Side-chain substitutions in an antibody against the molybdopterin synthase sulfur carrier subunit

The target is the molybdopterin synthase sulfur carrier subunit from Agaricomycetes: MSTSAPPEITVLYFAAASTATGLTVERVPLPSGEPLPLTSLADLLVSRHPKTNLDKVLLSSQWSVDADMVDEPEKVVLKGGEEVAVICPVSGG

The starting binder is an antibody Fv, numbered sequentially along each chain: VH: QVQLVQSGAEVKKPGASVKVSCKAFGYTFLEDLIHWVRQAPGQGLEWVGWIFPGDGATRYAQKFQGRVTMTRDTSISTAYMELSRLRSDDTAVYYCARESLFKLGQVPSWGQGTMVTVSS VL: DIQMTQSPSSVSASVGDRVTIACQASQYIRRLLNWYQQRPGKAPQLLIYKASNLESGVPSRFSGSGSGTDFTLTINSLQPEDFATYYCQQFLLTATTFGGGTKLEIK

Predicted starting complex, target first:
Amino acid sequence: MSTSAPPEITVLYFAAASTATGLTVERVPLPSGEPLPLTSLADLLVSRHPKTNLDKVLLSSQWSVDADMVDEPEKVVLKGGEEVAVICPVSGG
Amino acid sequence: QVQLVQSGAEVKKPGASVKVSCKAFGYTFLEDLIHWVRQAPGQGLEWVGWIFPGDGATRYAQKFQGRVTMTRDTSISTAYMELSRLRSDDTAVYYCARESLFKLGQVPSWGQGTMVTVSS
Amino acid sequence: DIQMTQSPSSVSASVGDRVTIACQASQYIRRLLNWYQQRPGKAPQLLIYKASNLESGVPSRFSGSGSGTDFTLTINSLQPEDFATYYCQQFLLTATTFGGGTKLEIK
């Protein structure tokens, strides 16, 4: 049994991601308190929302971490305290 | 060019509600956050909250939670901020501003401001 | 909430002077800080985003620096149109806050 609560990130959902989860904001504990590769976040979020189409939404979405759009998700590790936004592609502009 | 055009000045009594509109021109309304920021006479800027018109998601400053509602009508590219149970210290100019969702941190345009005066 | 402390609250300067305005966050905000200029009777306008990036159309005499908790706006060679109030803003998406402002006045 852990002696402390795991670190958390804050996930913001927009557009189709908000529709899929029914949420605009979710606080997400990092599993086992360890840093989480950003490439693993989609599966974690899908596991928290198992009866939704979130898996399909995330395949077409981009990440923003602390207001920076992420070009190379494989280089990003979440340690706790970050704001992660799910940015769905939007036509126009 | 991008413009945000707000509704006109309002005079209200304490306890009433006010609804300010912000109409967007010259960009895709659904792609950016619309922030609401107020400024009491002679004072600094105070963030009220944002709405994402694409899905209607909102975030409010804790100070305004329970008294503010932000909505939008996508058919006329208009965002709204409604503040209820008005007090004299809600007297301020209320601005809308857009922030690019794909270029976070960039706030290319502000509305002209709407003066709301709350007096008995 | 993250508190943003601006200093000084006002400064008197002459055309041609160099002015530096400071902004301090109560906790680490990386480079998630914007600077705005507000002329009397007008809406604020973005000058600097993400601590050091000039917004399109902003003169190069404006520059921003800093990271973490301590940030600076610098105006080199003040022009008459630069006499205004300046605000910093931290802009984490879950909450945002403005500094108290710095009024730049003609000496």

All structures and binding effects described here are computed predictions rather than measurements.

The first design substitutes L to F at heavy-chain position 33 and L to S at light-chain position 92, and its predicted affinity falls. The two leucines only graze the target, at F14 and E83 respectively. The variant cannot be placed reliably on the target, so its contacts offer no explanation, and the starting design stands.

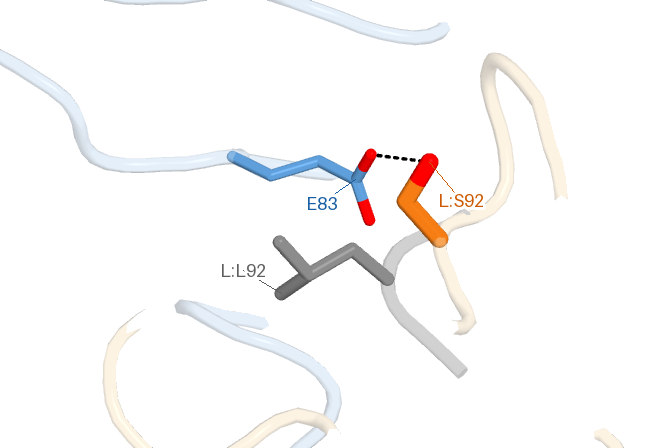
L to S at light-chain position 92 beside target E83, with the old side chain gray, the new one orange and target residues blue. The close-ups each come from a single predicted structure, whose polar contacts are dashed; the discussion ignores those that don't recur across predictions.

The verdict on L to Y at light-chain position 93 with T to Y at light-chain position 94 is greatly reduced predicted binding. Both original residues hydrogen-bond to target E83 through their backbones, and the leucine also rests against target L12. No dependable complex emerges for the variant; two adjacent rings may be too bulky for a loop lying so close to the target.

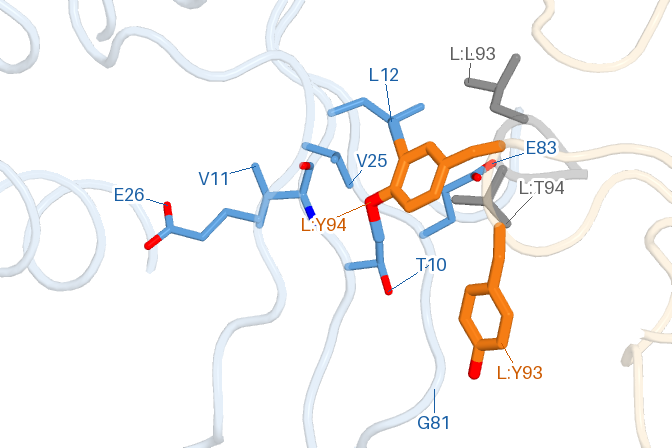
Tyrosines replacing light-chain L93 and T94, near target L12, V25 and E83.

In modelled binding, the design with L to Q at heavy-chain position 33 and F to V at heavy-chain position 102 is severely impaired. The leucine brushes target F14 and the phenylalanine lies against target I87. The new contacts are uncertain, but a polar glutamine and a small valine plausibly cover these hydrophobic residues less well.

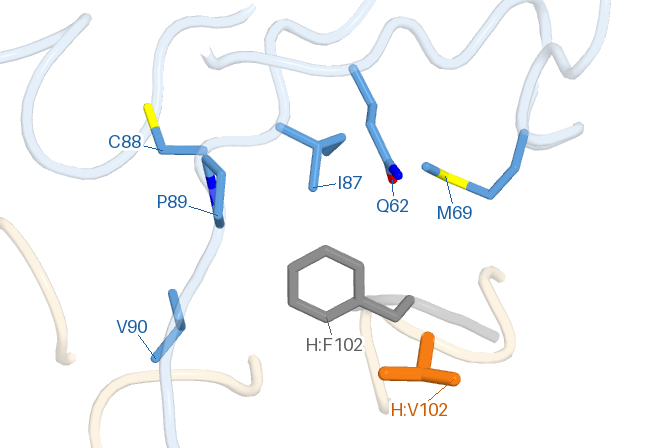
F to V at heavy-chain position 102, overlaid on the earlier pose near target Q62 and I87.

For E to D at heavy-chain position 31 with R to Y at light-chain position 30, the prediction is that binding deteriorates sharply. The glutamate scarcely reaches target V90, whereas the arginine forms a salt bridge with target D66. Tyrosine cannot supply that charge, which is a likely cause, although the variant has no reliable pose and the substitutions are not separated.

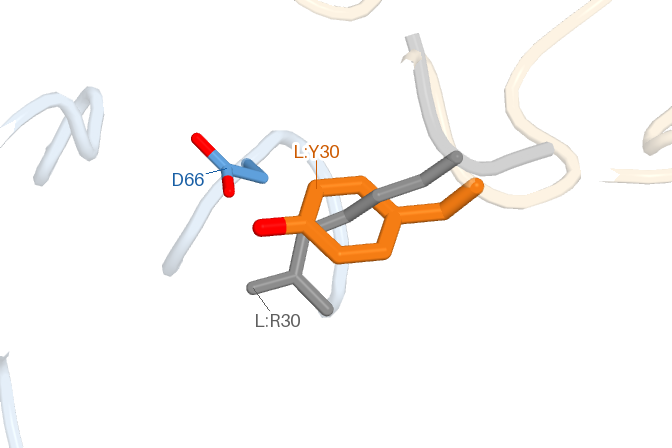
R to Y at light-chain position 30, overlaid on the earlier pose beside target D66.

Applied to the starting binder, F to R at heavy-chain position 102 is predicted to benefit binding. Arginine keeps the contact with target I87 and adds a hydrogen bond to target Q62, suggesting that a long aliphatic stem with a polar tip suits this mixed surface. Elsewhere, light-chain K50 gains packing against target A67, while heavy-chain F52 loses it against target A15. This becomes the best design so far.

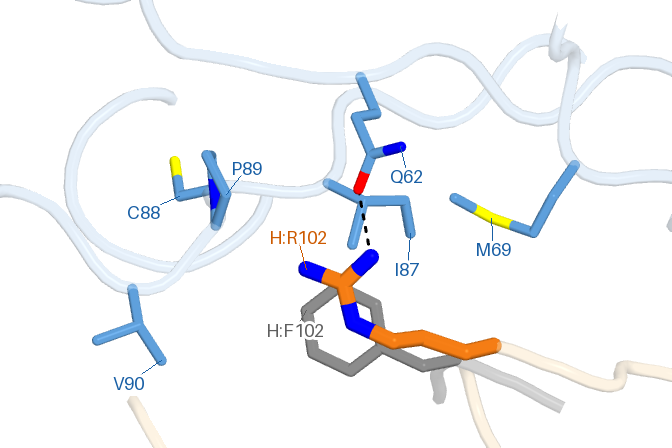
F to R at heavy-chain position 102, near target Q62, M69 and I87.

The next design substitutes L to W at heavy-chain position 104 and R to N at light-chain position 30, and its computed affinity falls far below that of the best design so far. The leucine sits against target A67, and the arginine pairs with target D66. With no trustworthy model of the variant, crowding by tryptophan and loss of the charge pair both remain possible causes.

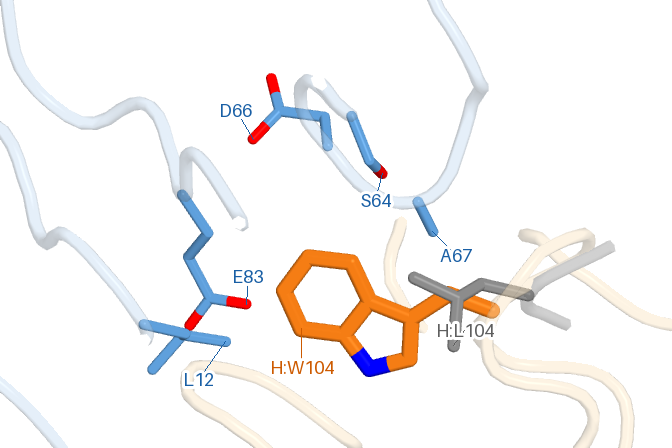
L to W at heavy-chain position 104, near target S64, D66 and A67.

The verdict on D to N at heavy-chain position 32 with L to S at light-chain position 92 is improved predicted binding. Heavy-chain position 32 has no persistent target contact in either form. At light-chain position 92, packing against target E83 gives way to a hydrogen bond, while light-chain T94 loses its backbone bond to that residue. A hydroxyl plausibly suits glutamate better than leucine does, though the asparagine may also contribute. The serine's earlier setback may therefore have come from the phenylalanine that accompanied it. Both substitutions are carried forward.

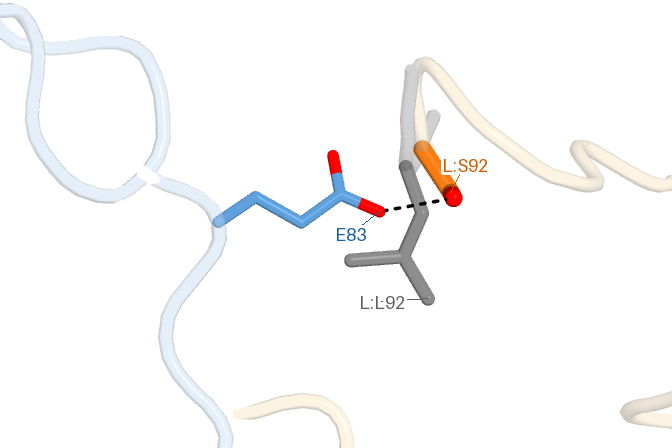
L to S at light-chain position 92, beside target E83.

In modelled binding, the design with L to Y at heavy-chain position 30 and F to I at heavy-chain position 52 is much poorer than the best design so far. Tyrosine only skims target V90, against which leucine packed, while isoleucine still meets target F14. Heavy-chain W50, L101 and R102 lose contacts with target F14, I87 and Q62 respectively, which suggests a wider loosening of the interface.

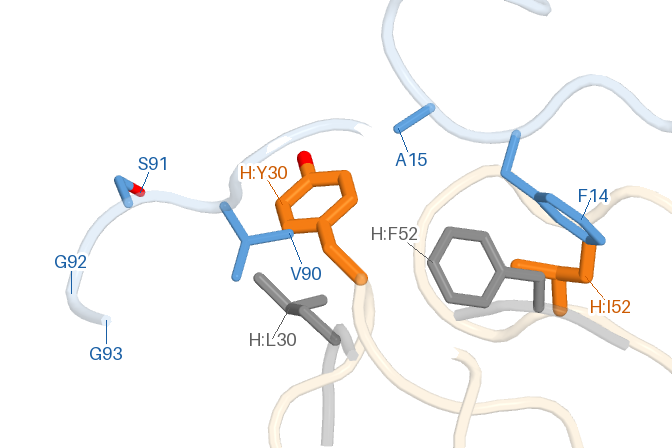
L to Y at heavy-chain position 30 and F to I at heavy-chain position 52, near target F14, A15 and V90.

For F to W at heavy-chain position 52 with L to F at heavy-chain position 101, binding is expected to deteriorate greatly. Both new rings retain target F14, and tryptophan also reaches target V90, but phenylalanine gives up target I87. Light-chain R30 gains a contact with target G81, yet heavy-chain E31 and D55 lose packing against target V90 and A15, and light-chain T94 loses a hydrogen bond to target E83. The larger rings may displace their neighbours.

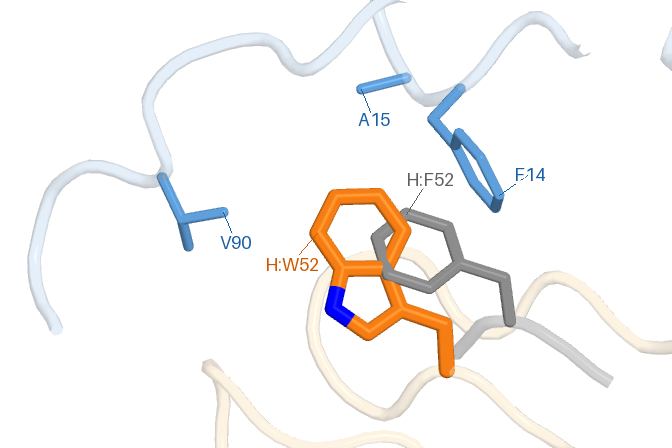
F to W at heavy-chain position 52, near target F14, A15 and V90.

Applied alone, F to M at heavy-chain position 52 is predicted to be detrimental to binding. Either residue packs against target F14, so the contacts do not explain the difference. Taken with the isoleucine and tryptophan designs, the result suggests that the size and flat shape of phenylalanine matter beyond its hydrophobicity.

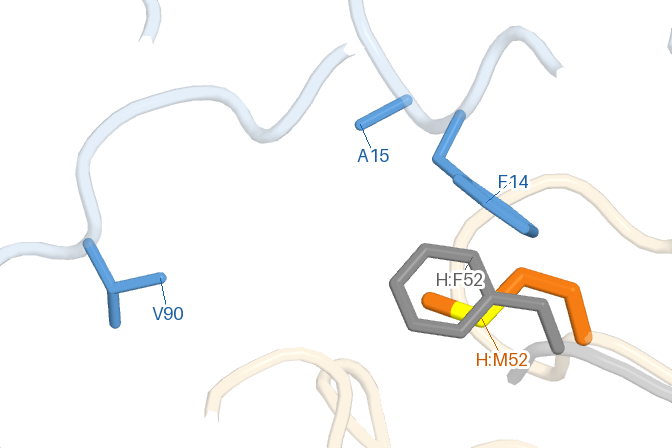
F to M at heavy-chain position 52, near target F14, A15 and V90.

Another design substitutes D to H at heavy-chain position 55 and T to Y at light-chain position 94, and its predicted affinity drops steeply. Histidine stays against target A15 but lacks aspartate's hydrogen bond to its backbone. Tyrosine keeps threonine's contact with target V25 and adds target T10, but forfeits the hydrogen bond to target E83. Light-chain L93 also gains target F14, yet the added packing apparently cannot make up for the lost polar bonds.

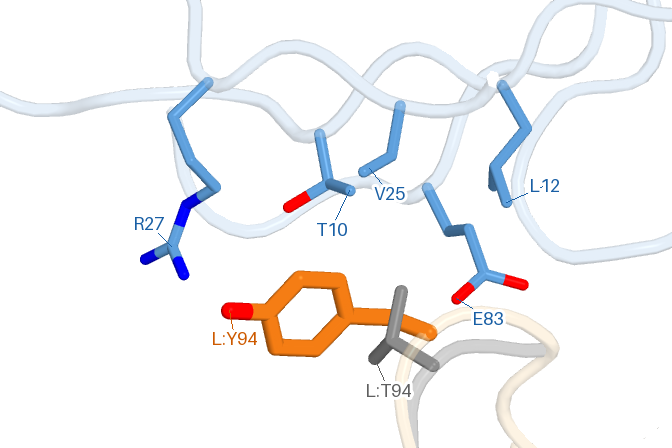
T to Y at light-chain position 94, near target T10, V25 and E83.

The verdict on S to Y at light-chain position 92 with L to H at light-chain position 93 is far weaker computed binding. The serine and the leucine backbone both hydrogen-bond to target E83, and the leucine side chain lies against target L12. The variant's placement is unresolved, but the result again suggests that this loop accommodates new rings poorly.

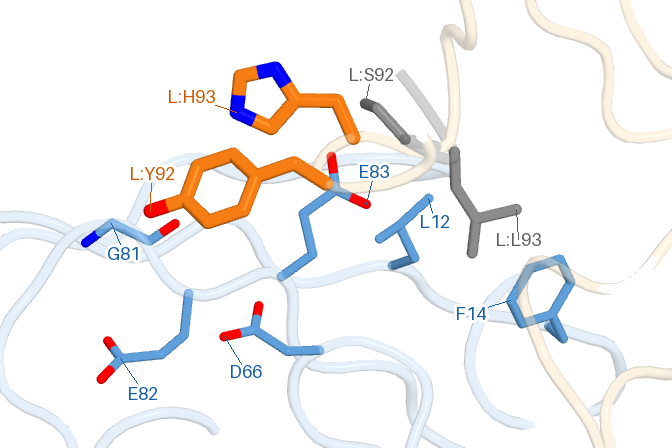
S to Y at light-chain position 92 and L to H at light-chain position 93, overlaid on the earlier pose near target L12, F14 and E83.

In modelled binding, the design with A to G at heavy-chain position 57 and P to I at heavy-chain position 108 is improved. Alanine packs against target T24, which glycine hardly reaches, and neither residue at position 108 holds a target contact. The contacts thus leave the gain unexplained, although altered loop flexibility is a possibility. Both substitutions enter the best design so far.

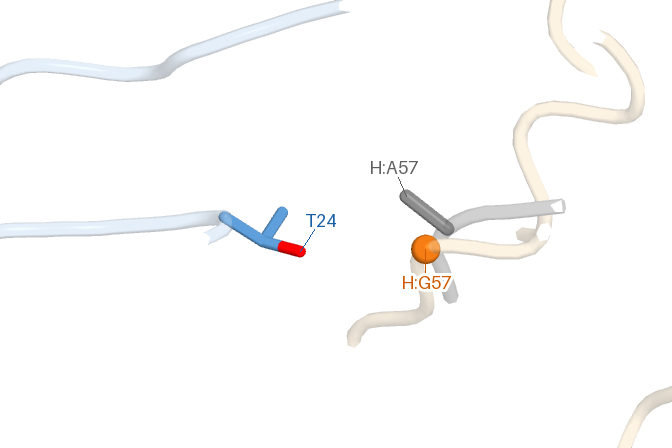
A to G at heavy-chain position 57, beside target T24.

For T to N at heavy-chain position 28, predicted binding holds about steady. Neither of these small polar residues engages the target consistently, and threonine is retained.

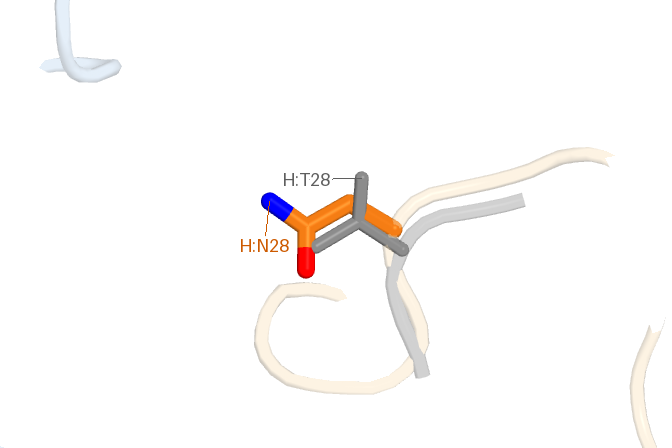
T to N at heavy-chain position 28, with no target residue close enough to be drawn.

Applied to the best design so far, I to P at heavy-chain position 108 is predicted to be roughly neutral for binding. The position again makes no lasting target contact. Because restoring proline changes little, the earlier gain probably comes from glycine at heavy-chain position 57. Isoleucine stays in place.

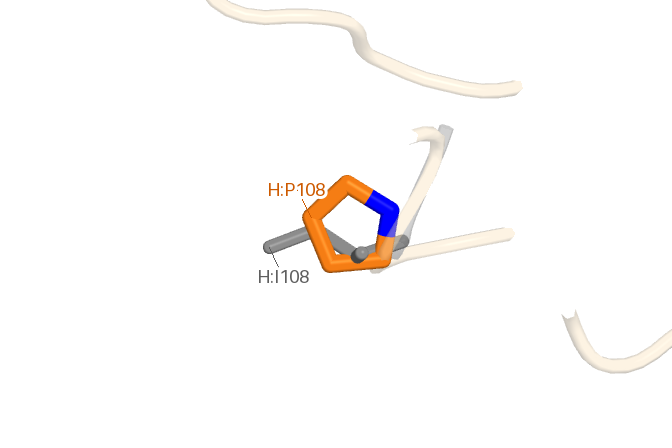
I to P at heavy-chain position 108, with no target residue close enough to be drawn.

The best design overall carries heavy-chain N32, G57, R102 and I108 with light-chain S92, and is predicted to bind far better than the start: VH: QVQLVQSGAEVKKPGASVKVSCKAFGYTFLENLIHWVRQAPGQGLEWVGWIFPGDGGTRYAQKFQGRVTMTRDTSISTAYMELSRLRSDDTAVYYCARESLRKLGQVISWGQGTMVTVSS VL: DIQMTQSPSSVSASVGDRVTIACQASQYIRRLLNWYQQRPGKAPQLLIYKASNLESGVPSRFSGSGSGTDFTLTINSLQPEDFATYYCQQFSLTATTFGGGTKLEIK

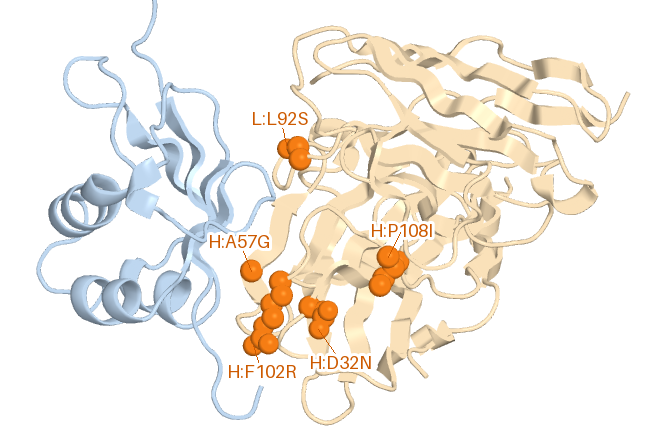
The final complex, with the target pale blue, the binder pale orange and the side chains that differ from the start as orange spheres.

In this confidently modelled complex, the predictions favor hydrophobic heavy-chain residues on the target's nonpolar surface: W50, F52 and L101 around target F14, with L101 also on target I87 and L104 on target A67. Heavy-chain D55 adds a hydrogen bond to the backbone of target A15. The target's acidic residues call for charged or polar light-chain partners, with R30 and K50 pairing with target D66 and D68, and the small S92 and T94 bonding to target E83 on either side of light-chain L93, which covers target L12. Arginine is favored at heavy-chain position 102, although its contacts with target Q62 and I87 do not persist in the final model, and glycine is probably favored at heavy-chain position 57.

The predictions argue against replacing heavy-chain F52. With less certainty, because the substitutions come in pairs, they also argue against altering heavy-chain L33 or D55, enlarging heavy-chain L101 or L104, removing the charge of light-chain R30, and placing rings at light-chain positions 92 to 94.